The target was a phage tail assembly chaperone from Weissella.

Target sequence: MNIKVEQLAKKPFEVKGSVKNLKKTYIFQKEMAQMETLTEDNQGIEVFDAMADMIEKLIDYIDTMLHLTDKQREALEDLEQQEVINIAQYIAMKIMGMDDADIKKALSGEEESDEGLVTPEAE

Starting nanobody (VHH), numbered sequentially along the chain: QVQLQESGGGLVQAGGSLRLSCAASGSILSAFFITWYRQAPGKQREWVATMPPGGGTEYASSVEGRFTLSRDNAKNTVYLQMNSLKPEDTAVYYCNLKMLFTQYWGQGTQVTVSS

In silico complex, binder last:
Amino acid sequence: MNIKVEQLAKKPFEVKGSVKNLKKTYIFQKEMAQMETLTEDNQGIEVFDAMADMIEKLIDYIDTMLHLTDKQREALEDLEQQEVINIAQYIAMKIMGMDDADIKKALSGEEESDEGLVTPEAE
Amino acid sequence: QVQLQESGGGLVQAGGSLRLSCAASGSILSAFFITWYRQAPGKQREWVATMPPGGGTEYASSVEGRFTLSRDNAKNTVYLQMNSLKPEDTAVYYCNLKMLFTQYWGQGTQVTVSS
Repeated sequence: MNIKVEQLAKKPFEVKGSVKNLKKTYIFQKEMAQMETLTEDNQGIEVFDAMADMIEKLIDYIDTMLHLTDKQREALEDLEQQEVINIAQYIAMKIMGMDDADIKKALSGEEESDEGLVTPEAE
Repeated sequence: QVQLQESGGGLVQAGGSLRLSCAASGSILSAFFITWYRQAPGKQREWVATMPPGGGTEYASSVEGRFTLSRDNAKNTVYLQMNSLKPEDTAVYYCNLKMLFTQYWGQGTQVTVSS
């Protein structure tokens, strides 16, 4: 499949929808969920360690999935945190079988709670 | 944007059955972790059942053997079959889809089990 990350390259990255890449994506989701739990239960300084680990795992996931060059990884590390999060989310959604139209809808940041649960999209 | 709509709640006598539905707008239901939660009045929200993207359904011990989670990918709909209902199952039931940093909640559907 082709994954467009214009911040890192003009050409799309070619990534296989393989079981290997699917497994990497499941493991990544599990690791991020575990880190979120740690930030809720920890004291001040340990929260910073967990946050740094989350950022490093985001960058490592993107690098591994796209097979970045050293220059591309450096460019990734210069992006804003929210951009890095959005890139990782996009890659994961593509690997899990979503098309670009559905991913665009999912990443719009819509206020989902206006008729549902009080889980604000705008956080 | 993905929208979720639960349905199938209602009033039922103890020992009865209900089937809840969670219909997703948009596309791929199979890409998300699908979870049902419930919240009784004055209690914390509790986990009921989860279906990961690859399958392999898990249930809370309080509902295992009585509830069955299933999916119809063609209809983009998830079902929670609830059998042998007890008054303790009375709650608002919520459908949740989650993938990494993205999640969606339905509005909830009321289930009331009379003794």

All structures and binding outcomes here were computed, and none rests on a measurement.

## Mutant 1: M99D

The binder's M99, in CDR3, lay against A92, M93 and M96 on a target helix and made a backbone hydrogen bond to Q89. With M99D, predicted binding ranked far below that of the starting design, the first baseline. No reliable pose emerged, probably because a carboxylate was costly to bury against this nonpolar patch.

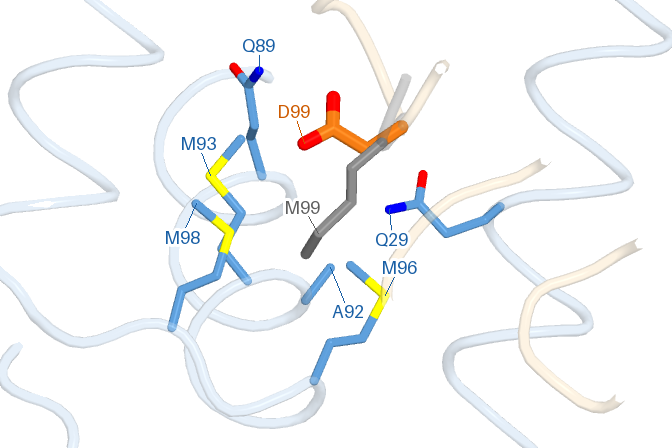
M99D near target Q89, A92, M93 and M96, with the old side chain gray, the new one orange and target residues blue. Throughout, dashed lines are the polar contacts of just the one model drawn; the text follows the consensus of the predictions, so the two can differ.

## Mutant 2: F101R

In the same loop, F101 touched the target's M32, L58 and I85, while its backbone bonded to Q89. The F101R mutant was predicted to associate less readily than the baseline. Its placement was uncertain, but charged arginine was presumably a poor partner for these hydrophobic residues.

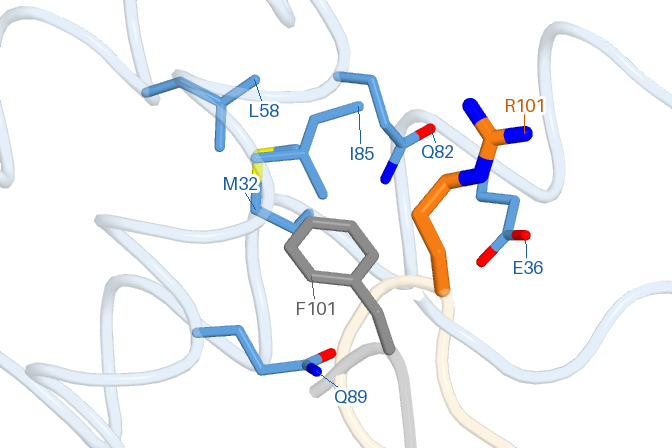
F101R among target M32, L58, I85 and Q89.

## Mutant 3: S27H

S27, in CDR1, only grazed the target's D102. After S27H, computed affinity was about the same, and the baseline kept serine. Histidine brushed target M98 and D102, apparently too lightly to matter. Elsewhere, binder V2 met target A106, and binder M99 lost its backbone bond to Q89.

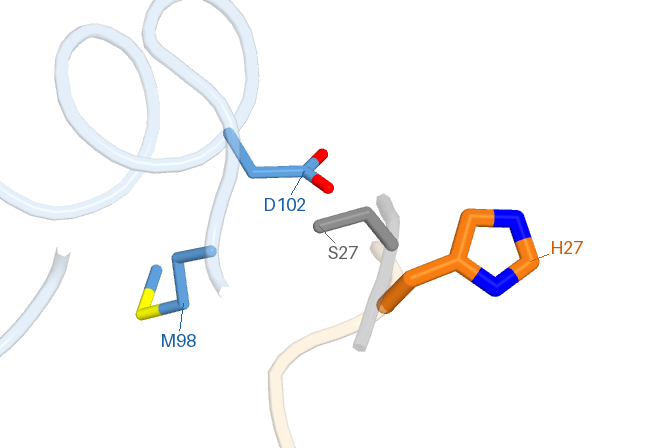
S27H beside target M98 and D102.

## Mutant 4: K98M

The binder's K98, in CDR3, formed a salt bridge with target E36. K98M greatly hindered predicted binding, and the complex could not be modelled with confidence. Methionine kept much of lysine's length but could not donate a hydrogen bond, which likely left the glutamate without a polar partner.

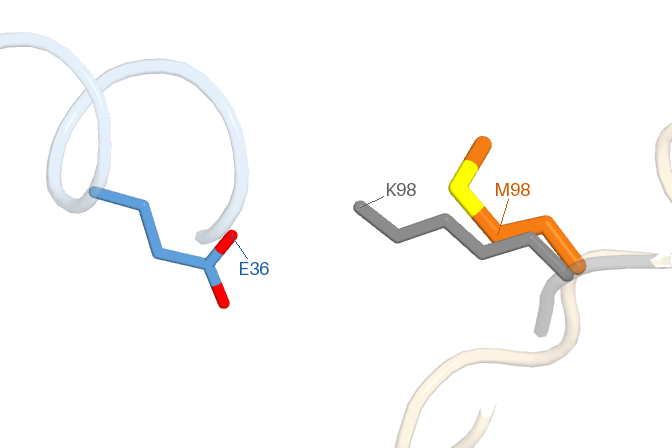
K98M laid onto the baseline's pose, beside target E36.

## Mutant 5: F101V

Valine replaced the CDR3 ring that rested on target M32, L58 and I85. With F101V, the binder was expected to bind less avidly. There was no dependable pose to inspect. Since both valine and arginine fell short, the site probably needed bulk as well as hydrophobicity.

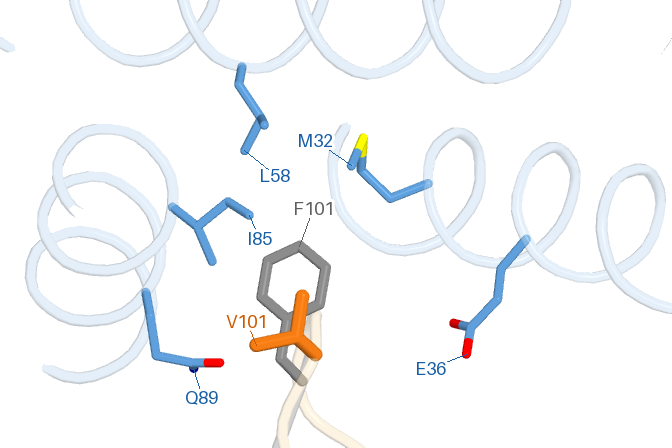
F101V with target M32, L58, I85 and Q89.

## Mutant 6: T102D

T102, in CDR3, hydrogen-bonded to target Q89 through both backbone and side chain, and touched M93. Under T102D, predicted affinity went down sharply, leaving no convincing pose. Aspartate may have been disfavored by the target's nonpolar M93 and L107 and repelled by nearby E110.

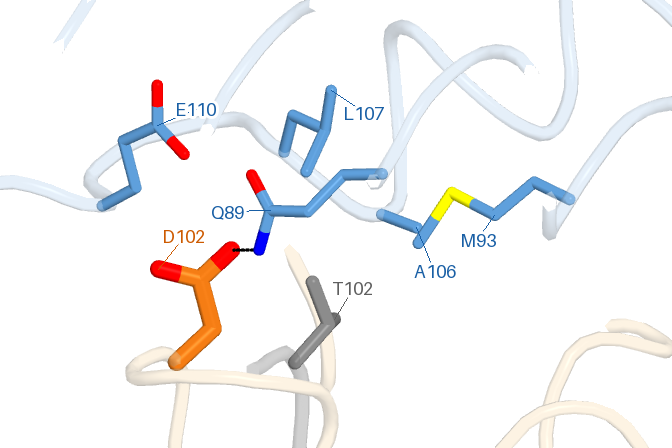
T102D amid target Q89, M93, L107 and E110.

## Mutant 7: S30F

S30, in CDR1, had no lasting contact with the target. With S30F, the binder ranked above the baseline in predicted binding, and this mutant became the new baseline. The ring settled against target G97 and M98, in a loop between helices. It likely added nonpolar contact where serine had been too short to reach.

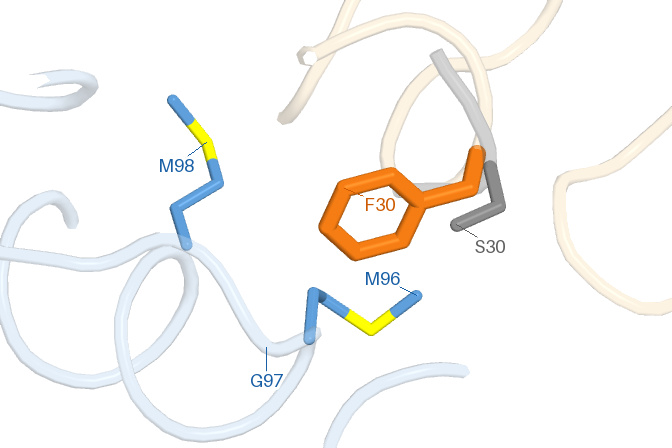
S30F next to target M96, G97 and M98.

## Mutant 8: G54A

The backbone of G54, in CDR2, hydrogen-bonded to target Y26. The G54A mutant was modelled as associating about as readily as the baseline and was not kept. Alanine leaned on Y26 in place of the bond, perhaps an even trade, while binder I28 lost contact with target M98.

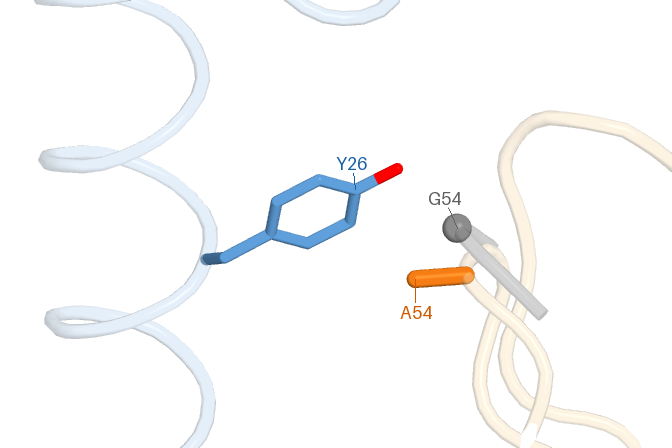
G54A beside target Y26.

## Mutant 9: K98N

This mutation removed the CDR3 charge paired with target E36. After K98N, predicted affinity was roughly maintained, and the baseline kept lysine. Asparagine hydrogen-bonded to E36, while CDR1 contacts shifted toward target M96 and A106, and CDR2 lost its M96 contact and its bond to Y26. Taken with K98M, this suggested that E36 needed a hydrogen-bond donor more than a full charge.

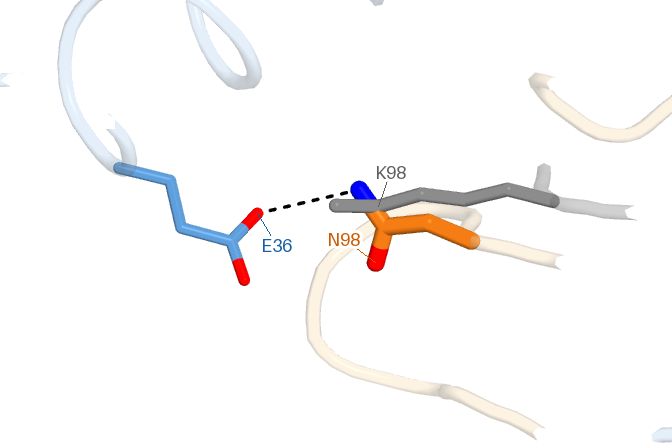
K98N beside target E36.

## Mutant 10: Y104S

Y104, at the end of CDR3, lay against target A106 and hydrogen-bonded to its backbone. Y104S hindered predicted binding. Serine made no persistent contact, probably for lack of reach. The binder's F30 also left target M98 and its M99 lost the bond to Q89, and new contacts with target K105 and M54 did not appear to compensate.

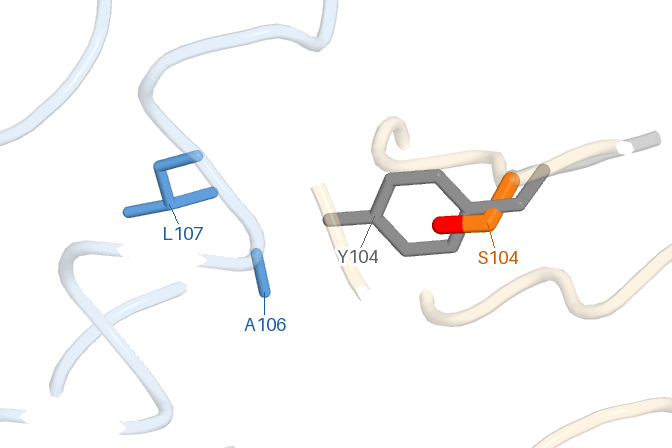
Y104S near target A106 and L107.

## Mutant 11: Y104Q

Glutamine, a longer polar residue, replaced the same tyrosine opposite target A106. With Y104Q, the binder was expected to bind less avidly. Glutamine only skimmed A106, and binder F30 came away from target G97 and M98, although Q1 gained a backbone bond to target K105. Both replacements suggested that tyrosine's rigid ring supplied packing and held its hydroxyl in position.

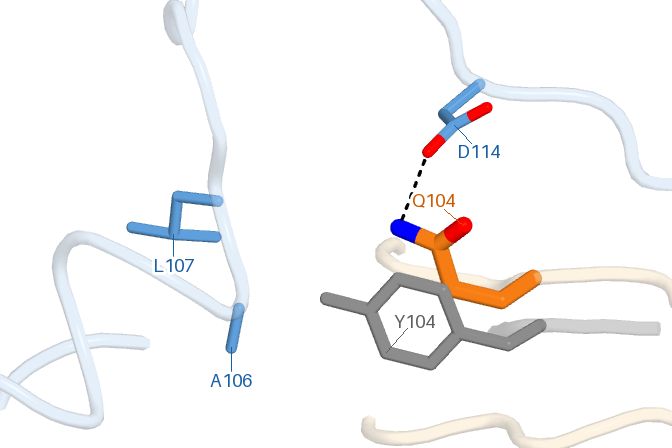
Y104Q near target A106, L107 and D114.

## Mutant 12: F33Y

F33, in CDR1, rested on target Q29. Under F33Y, computed affinity went up, and the mutation joined S30F in the baseline. Tyrosine kept the Q29 contact, while binder G54 and L100 lost backbone bonds to target Y26 and Q29, respectively. The hydroxyl may have suited this polar surface, but the contacts did not explain the gain.

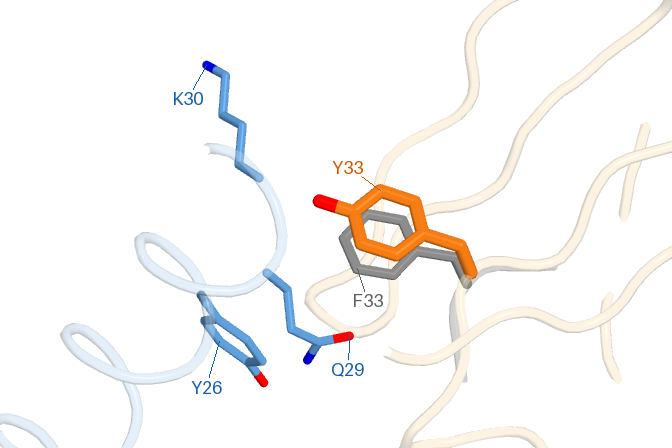
F33Y with target Y26, Q29 and K30.

## Mutant 13: M99Y

In this baseline, binder M99 sat among target Q29, A92, M93 and M96, with its backbone bonded to Q89. With M99Y, predicted binding ranked far below the baseline, and no trustworthy pose was found. Together with M99D, this pointed to a snug site that suited flexible methionine but neither a charge nor a broad ring.

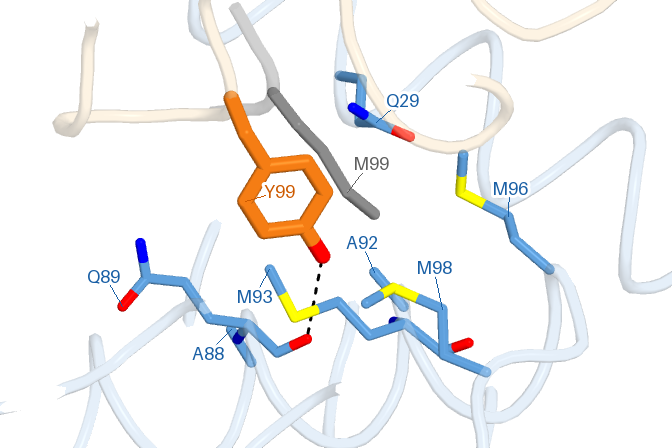
M99Y among target Q29, Q89, A92, M93 and M96.

## Mutant 14: L100Y

L100, in CDR3, fitted between target F28, Q29 and M32 on one helix and Q89 on another. The L100Y mutant was predicted to associate far less readily than the baseline. It could not be placed reliably, plausibly because tyrosine was too large for the gap.

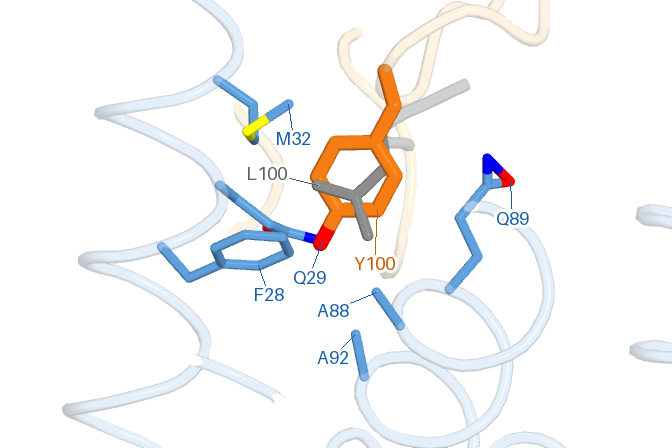
L100Y with target F28, Q29, M32 and Q89.

## Mutant 15: L100H

Histidine put a smaller ring where the binder's leucine had touched target F28, Q29, M32 and Q89. After L100H, computed affinity worsened greatly, again without a well-defined pose. Size alone therefore seemed an incomplete explanation, as both replacements were also flatter and more polar than leucine.

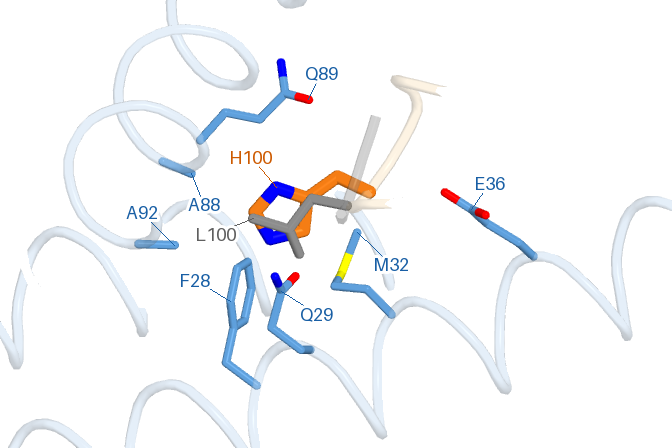
L100H with target F28, Q29, M32 and Q89.

## Mutant 16: T102I

Isoleucine replaced the CDR3 threonine that hydrogen-bonded to target Q89 and touched M93. T102I helped predicted binding and was carried forward with S30F/F33Y. I102 gave up those interactions and packed against target Q89, L107 and E110. Binder S27 gained a backbone bond to target D102, while P53 left target M96. In light of T102D, nonpolar packing seemed worth more here than polar bonding.

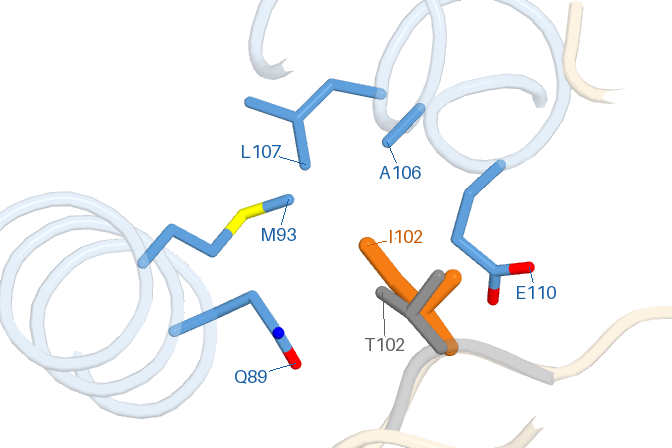
T102I amid target Q89, M93, L107 and E110.

## Mutant 17: L100H with I102 present

In the new baseline, binder L100 still touched target F28, Q29, M32 and Q89. With L100H, the binder was expected to bind far less avidly. This time a pose was available, in which histidine hydrogen-bonded to Q29 but lost F28. Binder Y33 also parted from target Q29, and M99 from target A92. The new bond apparently could not repay the disturbed packing.

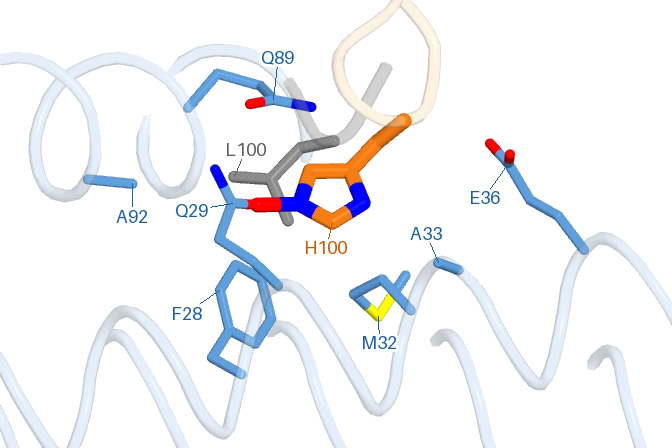
L100H near target F28, Q29, M32, Q89 and A92.

## Mutant 18: A31S

A31, in CDR1, nestled against target M96 and M98. Under A31S, predicted affinity went down steeply. Serine kept the M98 contact and hydrogen-bonded to the M96 backbone. Some CDR2 and CDR3 contacts returned, but the binder's V2, S27 and F30 lost interactions with target K105, D102 and M98, respectively. Burying a hydroxyl between methionines may have unsettled CDR1, though the contacts only partly explained so large a drop.

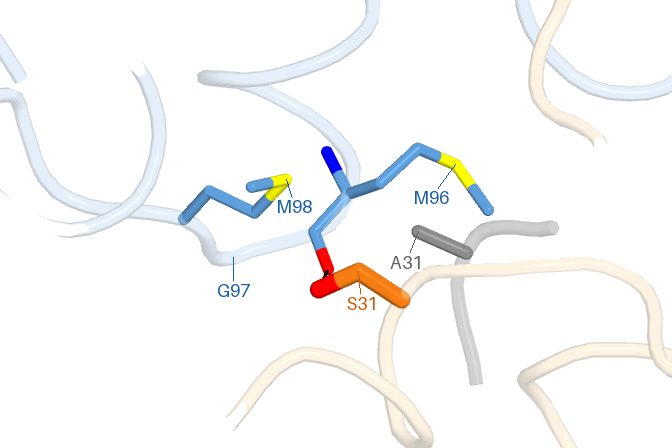
A31S next to target M96, G97 and M98.

## The best design and what the target favored

The best design was S30F/F33Y/T102I, which ranked far above the start in predicted binding and had a confidently modelled interface.

Final sequence: QVQLQESGGGLVQAGGSLRLSCAASGSILFAFYITWYRQAPGKQREWVATMPPGGGTEYASSVEGRFTLSRDNAKNTVYLQMNSLKPEDTAVYYCNLKMLFIQYWGQGTQVTVSS

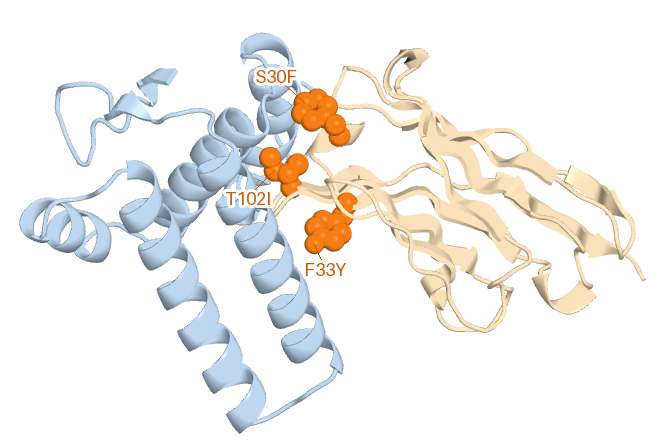
The whole final complex, with the target pale blue, the binder pale orange and the S30F/F33Y/T102I side chains as orange spheres.

The predictions favored a hydrophobic CDR3 fitted against the target's helices, with flexible methionine at binder position 99, leucine at 100, a large nonpolar ring at 101 and isoleucine at 102. On either side, they favored a hydrogen-bond donor at 98 for target E36, either lysine or asparagine, and tyrosine at 104 to reach target A106. In CDR1, they preferred F30 and a small, nonpolar A31 against the target's M96 to M98 stretch, and Y33 against Q29. Binder positions 27 and 54 each tolerated the one mutation tried.

The changes to avoid, by the same predictions, were acids at 99 or 102, tyrosine at 99, polar rings at 100, arginine or valine at 101, methionine at 98, smaller polar residues at 104 and serine at 31. At both 31 and 100, the existing nonpolar fit was favored over a new hydrogen bond.